# Fitting a nanobody to the strands of a Streptomyces tail terminator

A protein face built mostly from β-strands poses an awkward chemical problem. Here, on the tail terminator from Streptomyces, aromatic and aliphatic side chains lie among small polar groups and charges of both signs. A binder has to cover the greasy parts while leaving the polar ones, exposed backbone included, with suitable partners.

Target sequence: MSFLPDVVDGLARLLDEQDIGTYRPDGLYAEGETAITDTVMPEAPDRAIVLTAYPVQESATLTDTVLAVQVRTRAGPDPREAAALDDDVFAVLQSLGPRTFGSARVSLIYRFSAASLGTDANGRHERTSNYRVRAHRPHPRLE

Starting nanobody (VHH): DVQLQASGGGSVQAGGSLRLSCVASQNIDFAVEIGWYRQVPGSQRERVALIFYGGTEYAGSVEGRFTISRDNAKNSIYLQMNNLKPEDSAVYYCRALGDREYWGQGTQVTVSS

The two are predicted to dock like this:
């Protein structure tokens, strides 16, 4: 699965570009930001969008791979805030047209799973949404 | 349709242990996330433990005392609960999440001081 890091990085940057949150893969997040992160749910700030890519057994070909991305959204104690973040992510990602993210050409993305995760120890509400991603490696030079 | 059957609840003294089991009516390979939640009457259902691709996660109040596991070969989800406290008394529900949410019926845990 050579595509996972490029897919996550590409989606995170897209969400940042659309002003859904701020993506700082090598930095820290300020209070009041909506943090976009890869895999790790940060302790702070309260508002977070966490992307976790994982493989799917339904790959069609070596170059036409289906993978998935979990998107966890968290905000404050009002569950409507996390739901709004989840909806904002959905509006950007659902049925996204073809894009290239590093070594991955994404042709289709759609949400297949969504649910509440309840609240964390600090009373912050979380949601989980899982997206299927159809991607392939752009036509490489043969070796 | 997938049905989840939870069991293993009961009454125990504080400091004791219980192991909850949740058996699915068919394989749980479909589940991208699984977990245990608990609920006391009049309160919202509280997240206890999750398994997802990125690892496991525990509520702070149970970390170090509880261990979630899954055995896909047995279509089962487990919660090992050690050093139980009266605050852990609740109905415990297992959940499997794929294209749909599937919930177990719940199993009562009662911890006496």
């Amino acid at each position: 699965m050579s595509f996972l890091p490029d897919v996550v990085d590409g989606l995170a940057r897209l969400l940042d570009e659309q002003d859904i949150g701020t993506y700082r893969p090598d930095g820290l997040y300020a209070e009041g930001e909506t943090a976009i992160t890869d895999t790790v749910m940060p302790e702070a700030p309260d508002r977070a969008i966490v992307l976790t890519a994982y493989p799917v057994q339904e790959s069609a070909t070596l170059t036409d791979t289906v993978l998935a991305v979990q998107v966890r959204t968290r905000a404050g104690p009002d569950p409507r805030e996390a739901a709004a973040l989840d909806d904002d992510v959905f509006a950007v990602l659902q049925s996204l047209g073809p894009r290239t993210f590093g070594s991955a050409r994404v042709s289709l993305i759609y949400r297949f799973s969504a649910a509440s995760l309840g609240t964390d120890a600090n009373g912050r509400h979380e949601r989980t949404s899982n997206y299927r991603v159809r991607a392939h490696r752009p036509h490489p030079r043969l070796e | 349709d997938v049905q989840l059957q939870a069991s293993g609840g009961g009454s125990v003294q504080a400091g004791g242990s219980l192991r909850l089991s949740c058996v699915a009516s068919q394989n749980i390979d479909f589940a991208v996330e699984i977990g245990w939640y608990r609920q006391v009457p009049g309160s919202q259902r509280e997240r206890v433990a999750l398994i997802f691709y990125g690892g496991t996660e525990y509520a702070g109040s149970v970390e170090g005392r509880f261990t979630i596991s899954r055995d896909n070969a047995k279509n089962s989800i487990y919660l090992q609960m050690n050093n139980l406290k009266p605050e852990d008394s609740a109905v415990y529900y297992c959940r499997a999440l794929g294209d749909r949410e599937y919930w177990g019926q719940g199993t009562q845990v009662t911890v006496s001081s």

Residues are numbered sequentially along each chain, not by an antibody scheme. Every structure and outcome here comes from computer prediction, with no laboratory measurement behind it.

In the starting model, the nanobody's CDR1 meets target F112 and, through E33, hydrogen-bonds to target Q70, T128 and N130. CDR2 lies against target Y54 and L117, while CDR3 follows the target strand from S113 to S116. Binder E57 and framework R47 form salt bridges with target R72 and E126, respectively. Each step is compared with the current lead, initially this design.

## Step 1: F52M/L97N

F52M/L97N is predicted to improve binding. In CDR2, F52 only grazes target Q70 and R72, whereas methionine settles against R72 and L117, perhaps because a flexible chain fits between them more easily than a ring. In CDR3, L97 rests on target A115, and asparagine trades that for light contact with S113, A115 and T128. Binder Y53 also loses its packing with target P55, as does binder E101 with A115. This step cannot divide the credit between the swaps, and both enter the current lead.

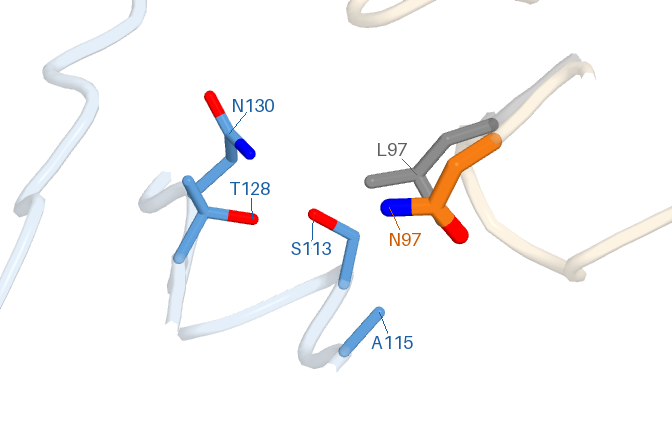
L97N beside target S113, A115, T128 and N130, with the old side chain in gray, the new one in orange and target residues in blue. Here and below, any dashes link polar atoms that lie close in one sampled model; the text counts only contacts that most of the models share.

## Step 2: G98L/D99V

With G98L/D99V, computed binding goes down. Binder G98 and D99 skim the target around F112 and S113, and their hydrophobic replacements do little more, although binder V32 gains contact with target N130. The added nonpolar surface seems to find nowhere to bury itself, and the pair is dropped.

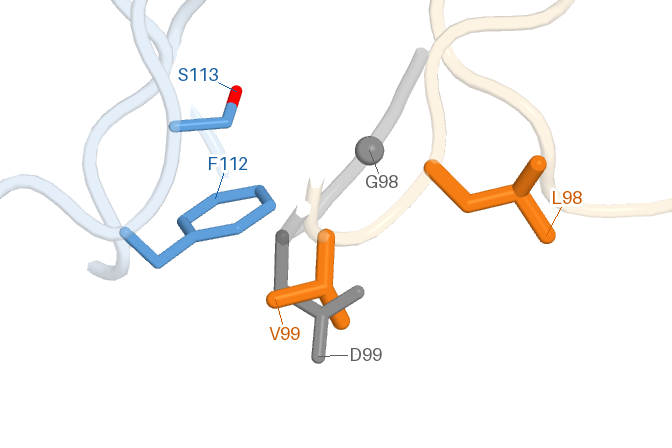
G98L and D99V with target F112 and S113.

## Step 3: M52N/D99F

M52N/D99F is predicted to impair binding severely. The swaps remove the methionine lying against target R72 and L117 and put a ring where aspartate brushed target F112. The variant cannot be placed reliably on the target, so there are no new contacts to interpret, and either swap could be responsible.

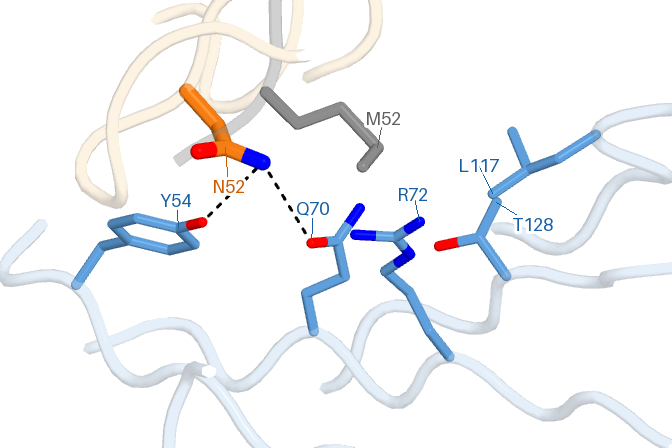
M52N with target Y54, Q70, R72, L117 and T128.

## Step 4: M52F

M52F alone gives a much poorer predicted binder, again without a trustworthy docked structure. This restores the original phenylalanine while keeping binder N97, so methionine matters in this background, probably through its fit against target R72 and L117. The starting design accommodates F52 alongside L97, which suggests that the two positions influence each other.

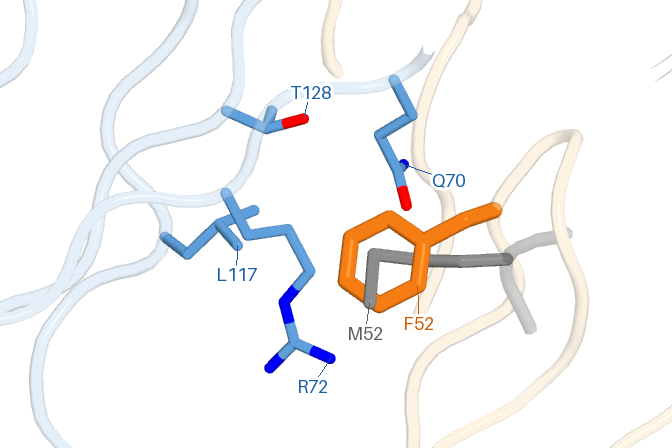
M52F with target Q70, R72, L117 and T128.

## Step 5: V32I/G98N

V32I/G98N is predicted to boost binding. In CDR1, isoleucine keeps valine's contacts with target Y54 and F112 and also reaches N130. In CDR3, the glancing contact of G98 gives way to a backbone hydrogen bond between N98 and target S113. Fuller packing and a better-seated loop are both plausible contributors, and the two swaps are carried forward together.

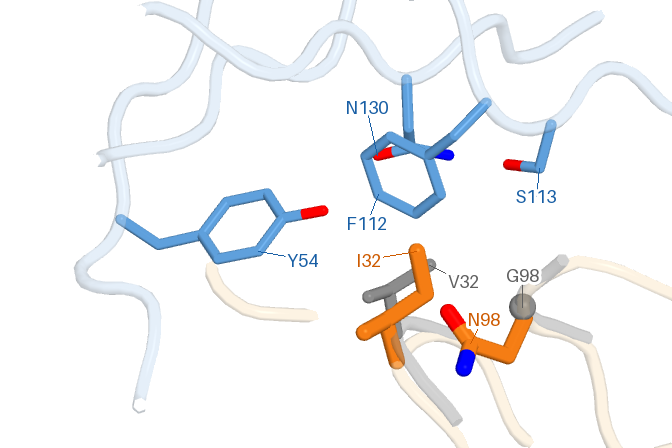
V32I and G98N with target Y54, F112, S113 and N130.

## Step 6: M52N

M52N, now by itself, is predicted to be very harmful, and no dependable pose emerges. Asparagine is shorter and more polar than methionine, a poor substitute against target L117 and the aliphatic stem of R72. Together with the phenylalanine result, this points to a need for both nonpolar character and flexibility.

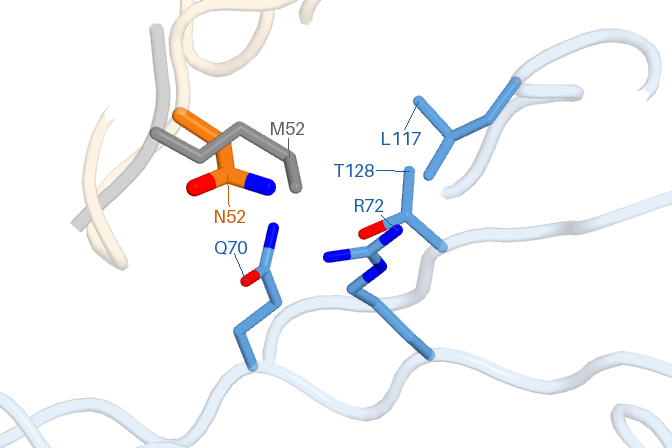
M52N with target Q70, R72, L117 and T128.

## Step 7: N97S

N97S sends computed binding sharply down. Binder N97 lightly touches target S113, A115 and T128, while serine keeps no consistent contact. Such faint contacts hardly explain so large an effect, though asparagine may also help shape CDR3.

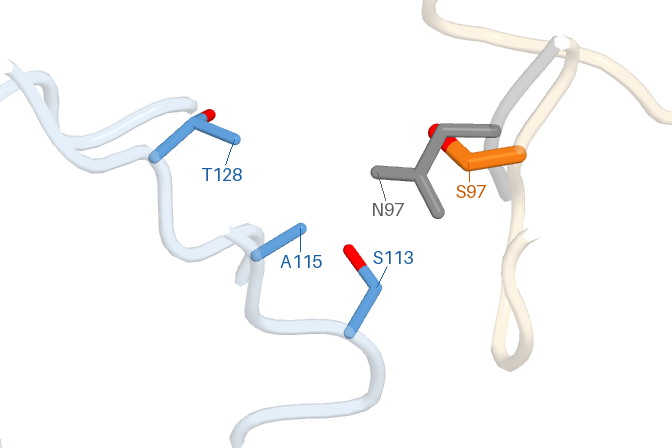
N97S with target S113, A115 and T128.

## Step 8: Y53F

Y53F is predicted to diminish binding. The CDR2 tyrosine leans on target Y54, and phenylalanine keeps that contact while adding T52 and Q70. Only the hydroxyl has been removed, so it may be useful in this partly polar setting, but the contacts do not show how.

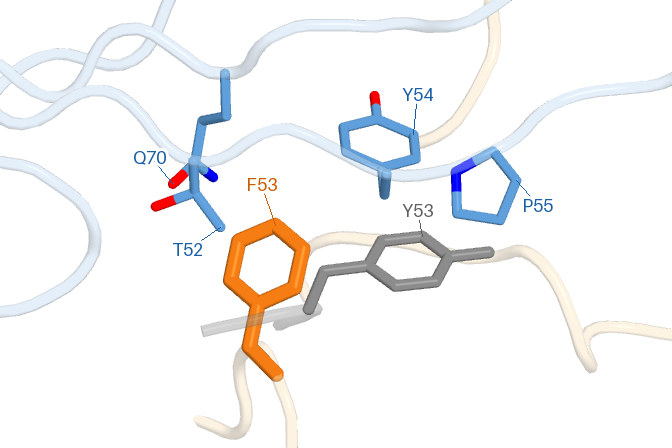
Y53F with target T52, Y54, P55 and Q70.

## Step 9: Y53L/E101S

Y53L/E101S makes a poorer predicted binder. Like phenylalanine, leucine spreads its contacts from target Y54 to T52 and Q70. In CDR3, E101 brushes target A115 and S116, and serine reaches only A115. The effects cannot be separated, but touching more target residues from position 53 again comes with no predicted gain.

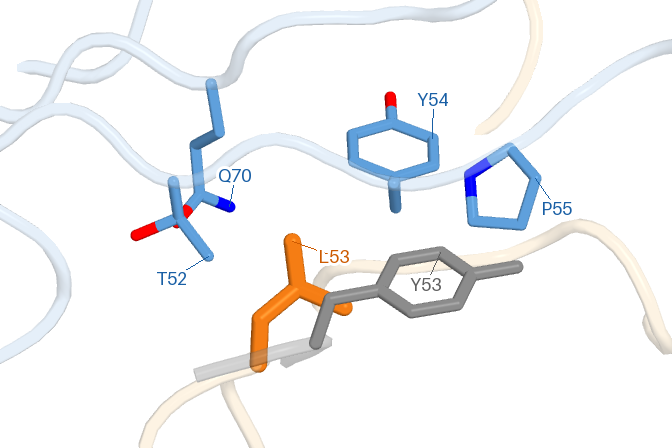
Y53L with target T52, Y54, P55 and Q70.

## Step 10: L50F

L50F is predicted to be harmful. In CDR2, L50 nestles against target L117, a natural pairing of aliphatic side chains. Phenylalanine lies against target R72 instead, and that contact apparently fails to make up for the one it gives up.

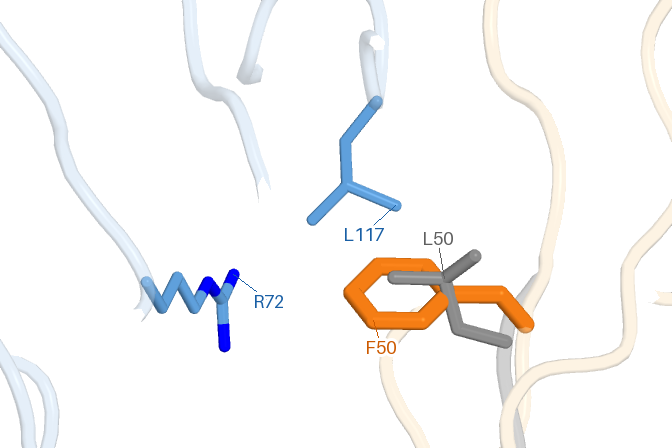
L50F with target R72 and L117.

## Step 11: R95E

For R95E, computed binding falls steeply. The CDR3 arginine hydrogen-bonds to the backbone of target S116, and the glutamate variant has no credible modelled pose. Glutamate is shorter, opposite in charge and unable to donate a hydrogen bond, any of which could undo this anchor.

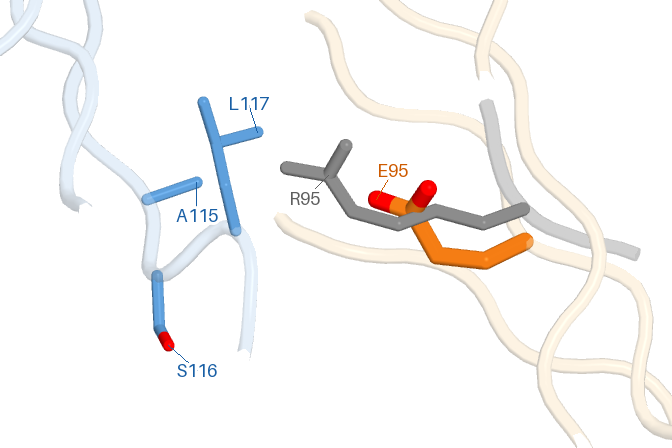
R95E with target A115, S116 and L117.

## Step 12: L50Q/D99R

L50Q/D99R is predicted to impair binding greatly. Glutamine merely brushes target R72 and L117, losing leucine's close fit with L117. Arginine at 99 stays as peripheral to target F112 and S113 as aspartate was. The lost packing is the visible change, though the charge reversal may also contribute.

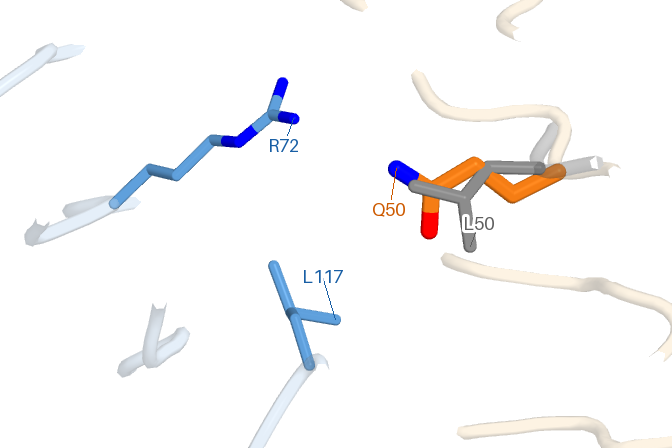
L50Q with target R72 and L117.

## Step 13: L50F/N98M

L50F/N98M is a far poorer predicted binder. Phenylalanine again leaves target L117 and this time only skims R72. Methionine at 98 stays near target S113 but loses the backbone hydrogen bond. The drop exceeds that for L50F alone, suggesting that N98 is worth keeping, perhaps for the loop conformation it allows.

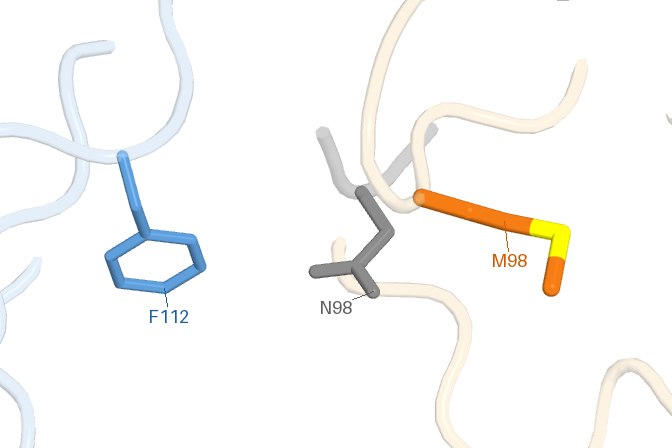
N98M with target F112.

## Step 14: G54D/D99K

G54D/D99K is predicted to diminish binding drastically. Binder G54 in CDR2 sits at the fringe of target T52, and D99 at the fringe of F112 and S113. Aspartate could crowd the CDR2 turn, or lysine could upset the local charge balance, but without a reliable pose the cause stays open.

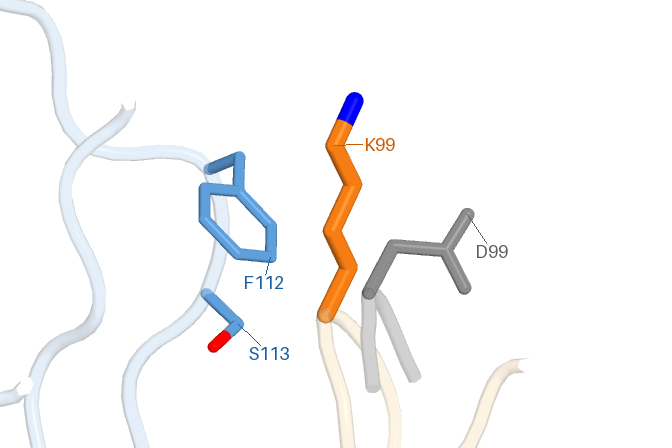
D99K with target F112 and S113, the variant laid onto the earlier design's pose.

## Step 15: I34G

I34G is predicted to be helpful. Neither side chain nor backbone at this CDR1 position keeps a lasting contact with the target, before or after, but the neighbors shift. Binder I32 gains a backbone hydrogen bond to target Q70 while letting go of F112 and N130. Binder E33 comes to rest against target L117 and loses its hydrogen bond to N130. The effect looks indirect, with glycine perhaps letting CDR1 reseat itself, and the swap joins the current lead.

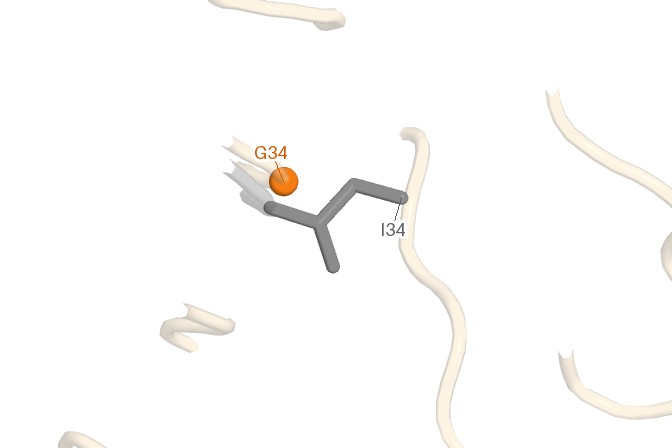
I34G, with no target residue close enough to be drawn.

## Step 16: L50H

With L50H, computed binding goes down. Histidine still lies against target L117, so the contacts alone do not explain the loss. A flat, polar ring probably complements that side chain less well than leucine does.

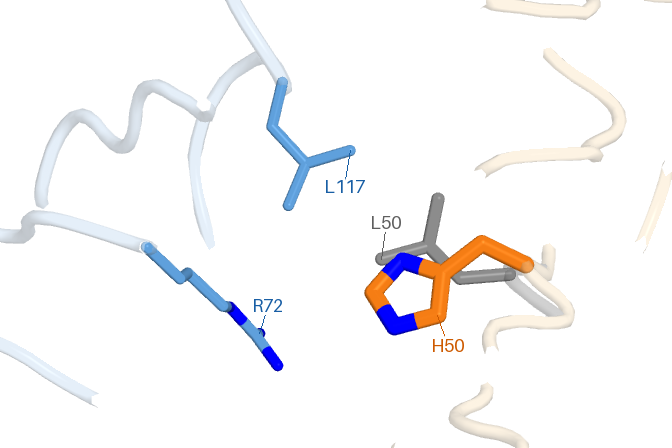
L50H with target R72 and L117.

## Step 17: L50A/Y53H

L50A/Y53H is predicted to be very harmful, leaving no convincing pose. Alanine cuts back the side chain that meets target L117, and histidine puts a smaller, more polar ring where tyrosine meets target Y54. Both CDR2 contacts may weaken, but their shares are unknown.

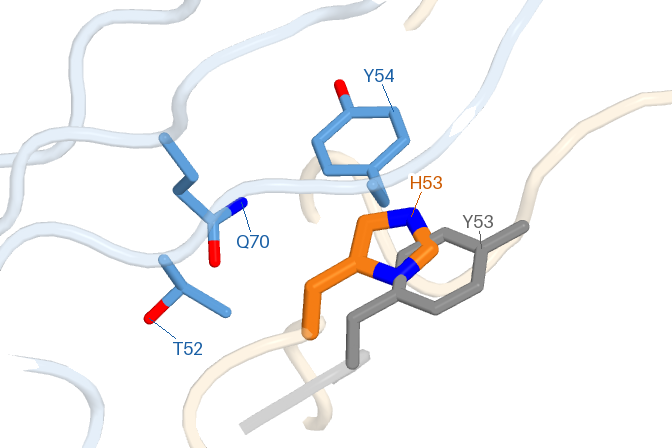
Y53H with target T52, Y54 and Q70.

## What the target wants from a binder

The best design comes from step 15 and carries V32I/I34G/F52M/L97N/G98N. It is a far better predicted binder than the start, with a confidently modelled interface.

Final sequence: DVQLQASGGGSVQAGGSLRLSCVASQNIDFAIEGGWYRQVPGSQRERVALIMYGGTEYAGSVEGRFTISRDNAKNSIYLQMNNLKPEDSAVYYCRANNDREYWGQGTQVTVSS

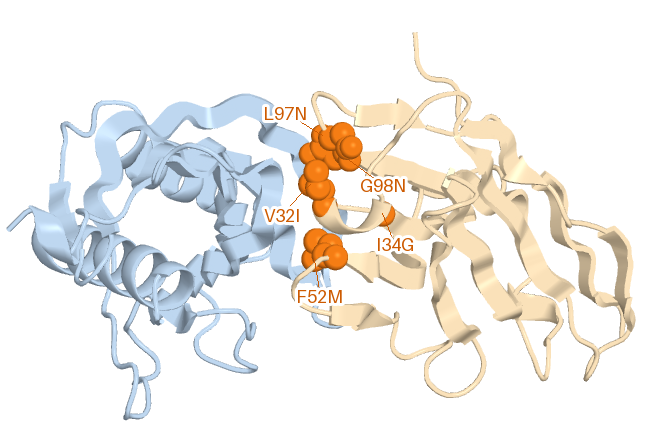
The final complex, with the target in pale blue, the binder in pale orange and side chains that differ from the start as orange spheres.

The predictions favor aliphatic side chains around target L117: leucine at binder position 50 and methionine at 52, which also covers target R72. Against target Y54, they favor tyrosine at 53 and accommodate isoleucine at 32, with glycine at 34 apparently helping CDR1 from outside the interface.

Along the target strand from S113 to L117, the modelled binder relies on hydrogen bonds involving backbone. Binder R95 bonds to S116, N98 to S113, and framework Y37 and R47 to L117. Asparagine is also preferred to serine at 97, despite its sparse contacts. The binder's E33 hydrogen-bonds to target T128, while its R47 and E57 form salt bridges with target E126 and R72, each close to a like charge as well. Positions 33, 37, 47 and 57 are never varied, so their importance is inferred from structure alone.

The predictions argue against rings or polar replacements at 50 and 52, removing the hydroxyl at 53, and reversing the charge at 95. Hydrophobic swaps at 98 and replacements of D99 appear only in unfavorable combinations, so they call for caution without being individually ruled out.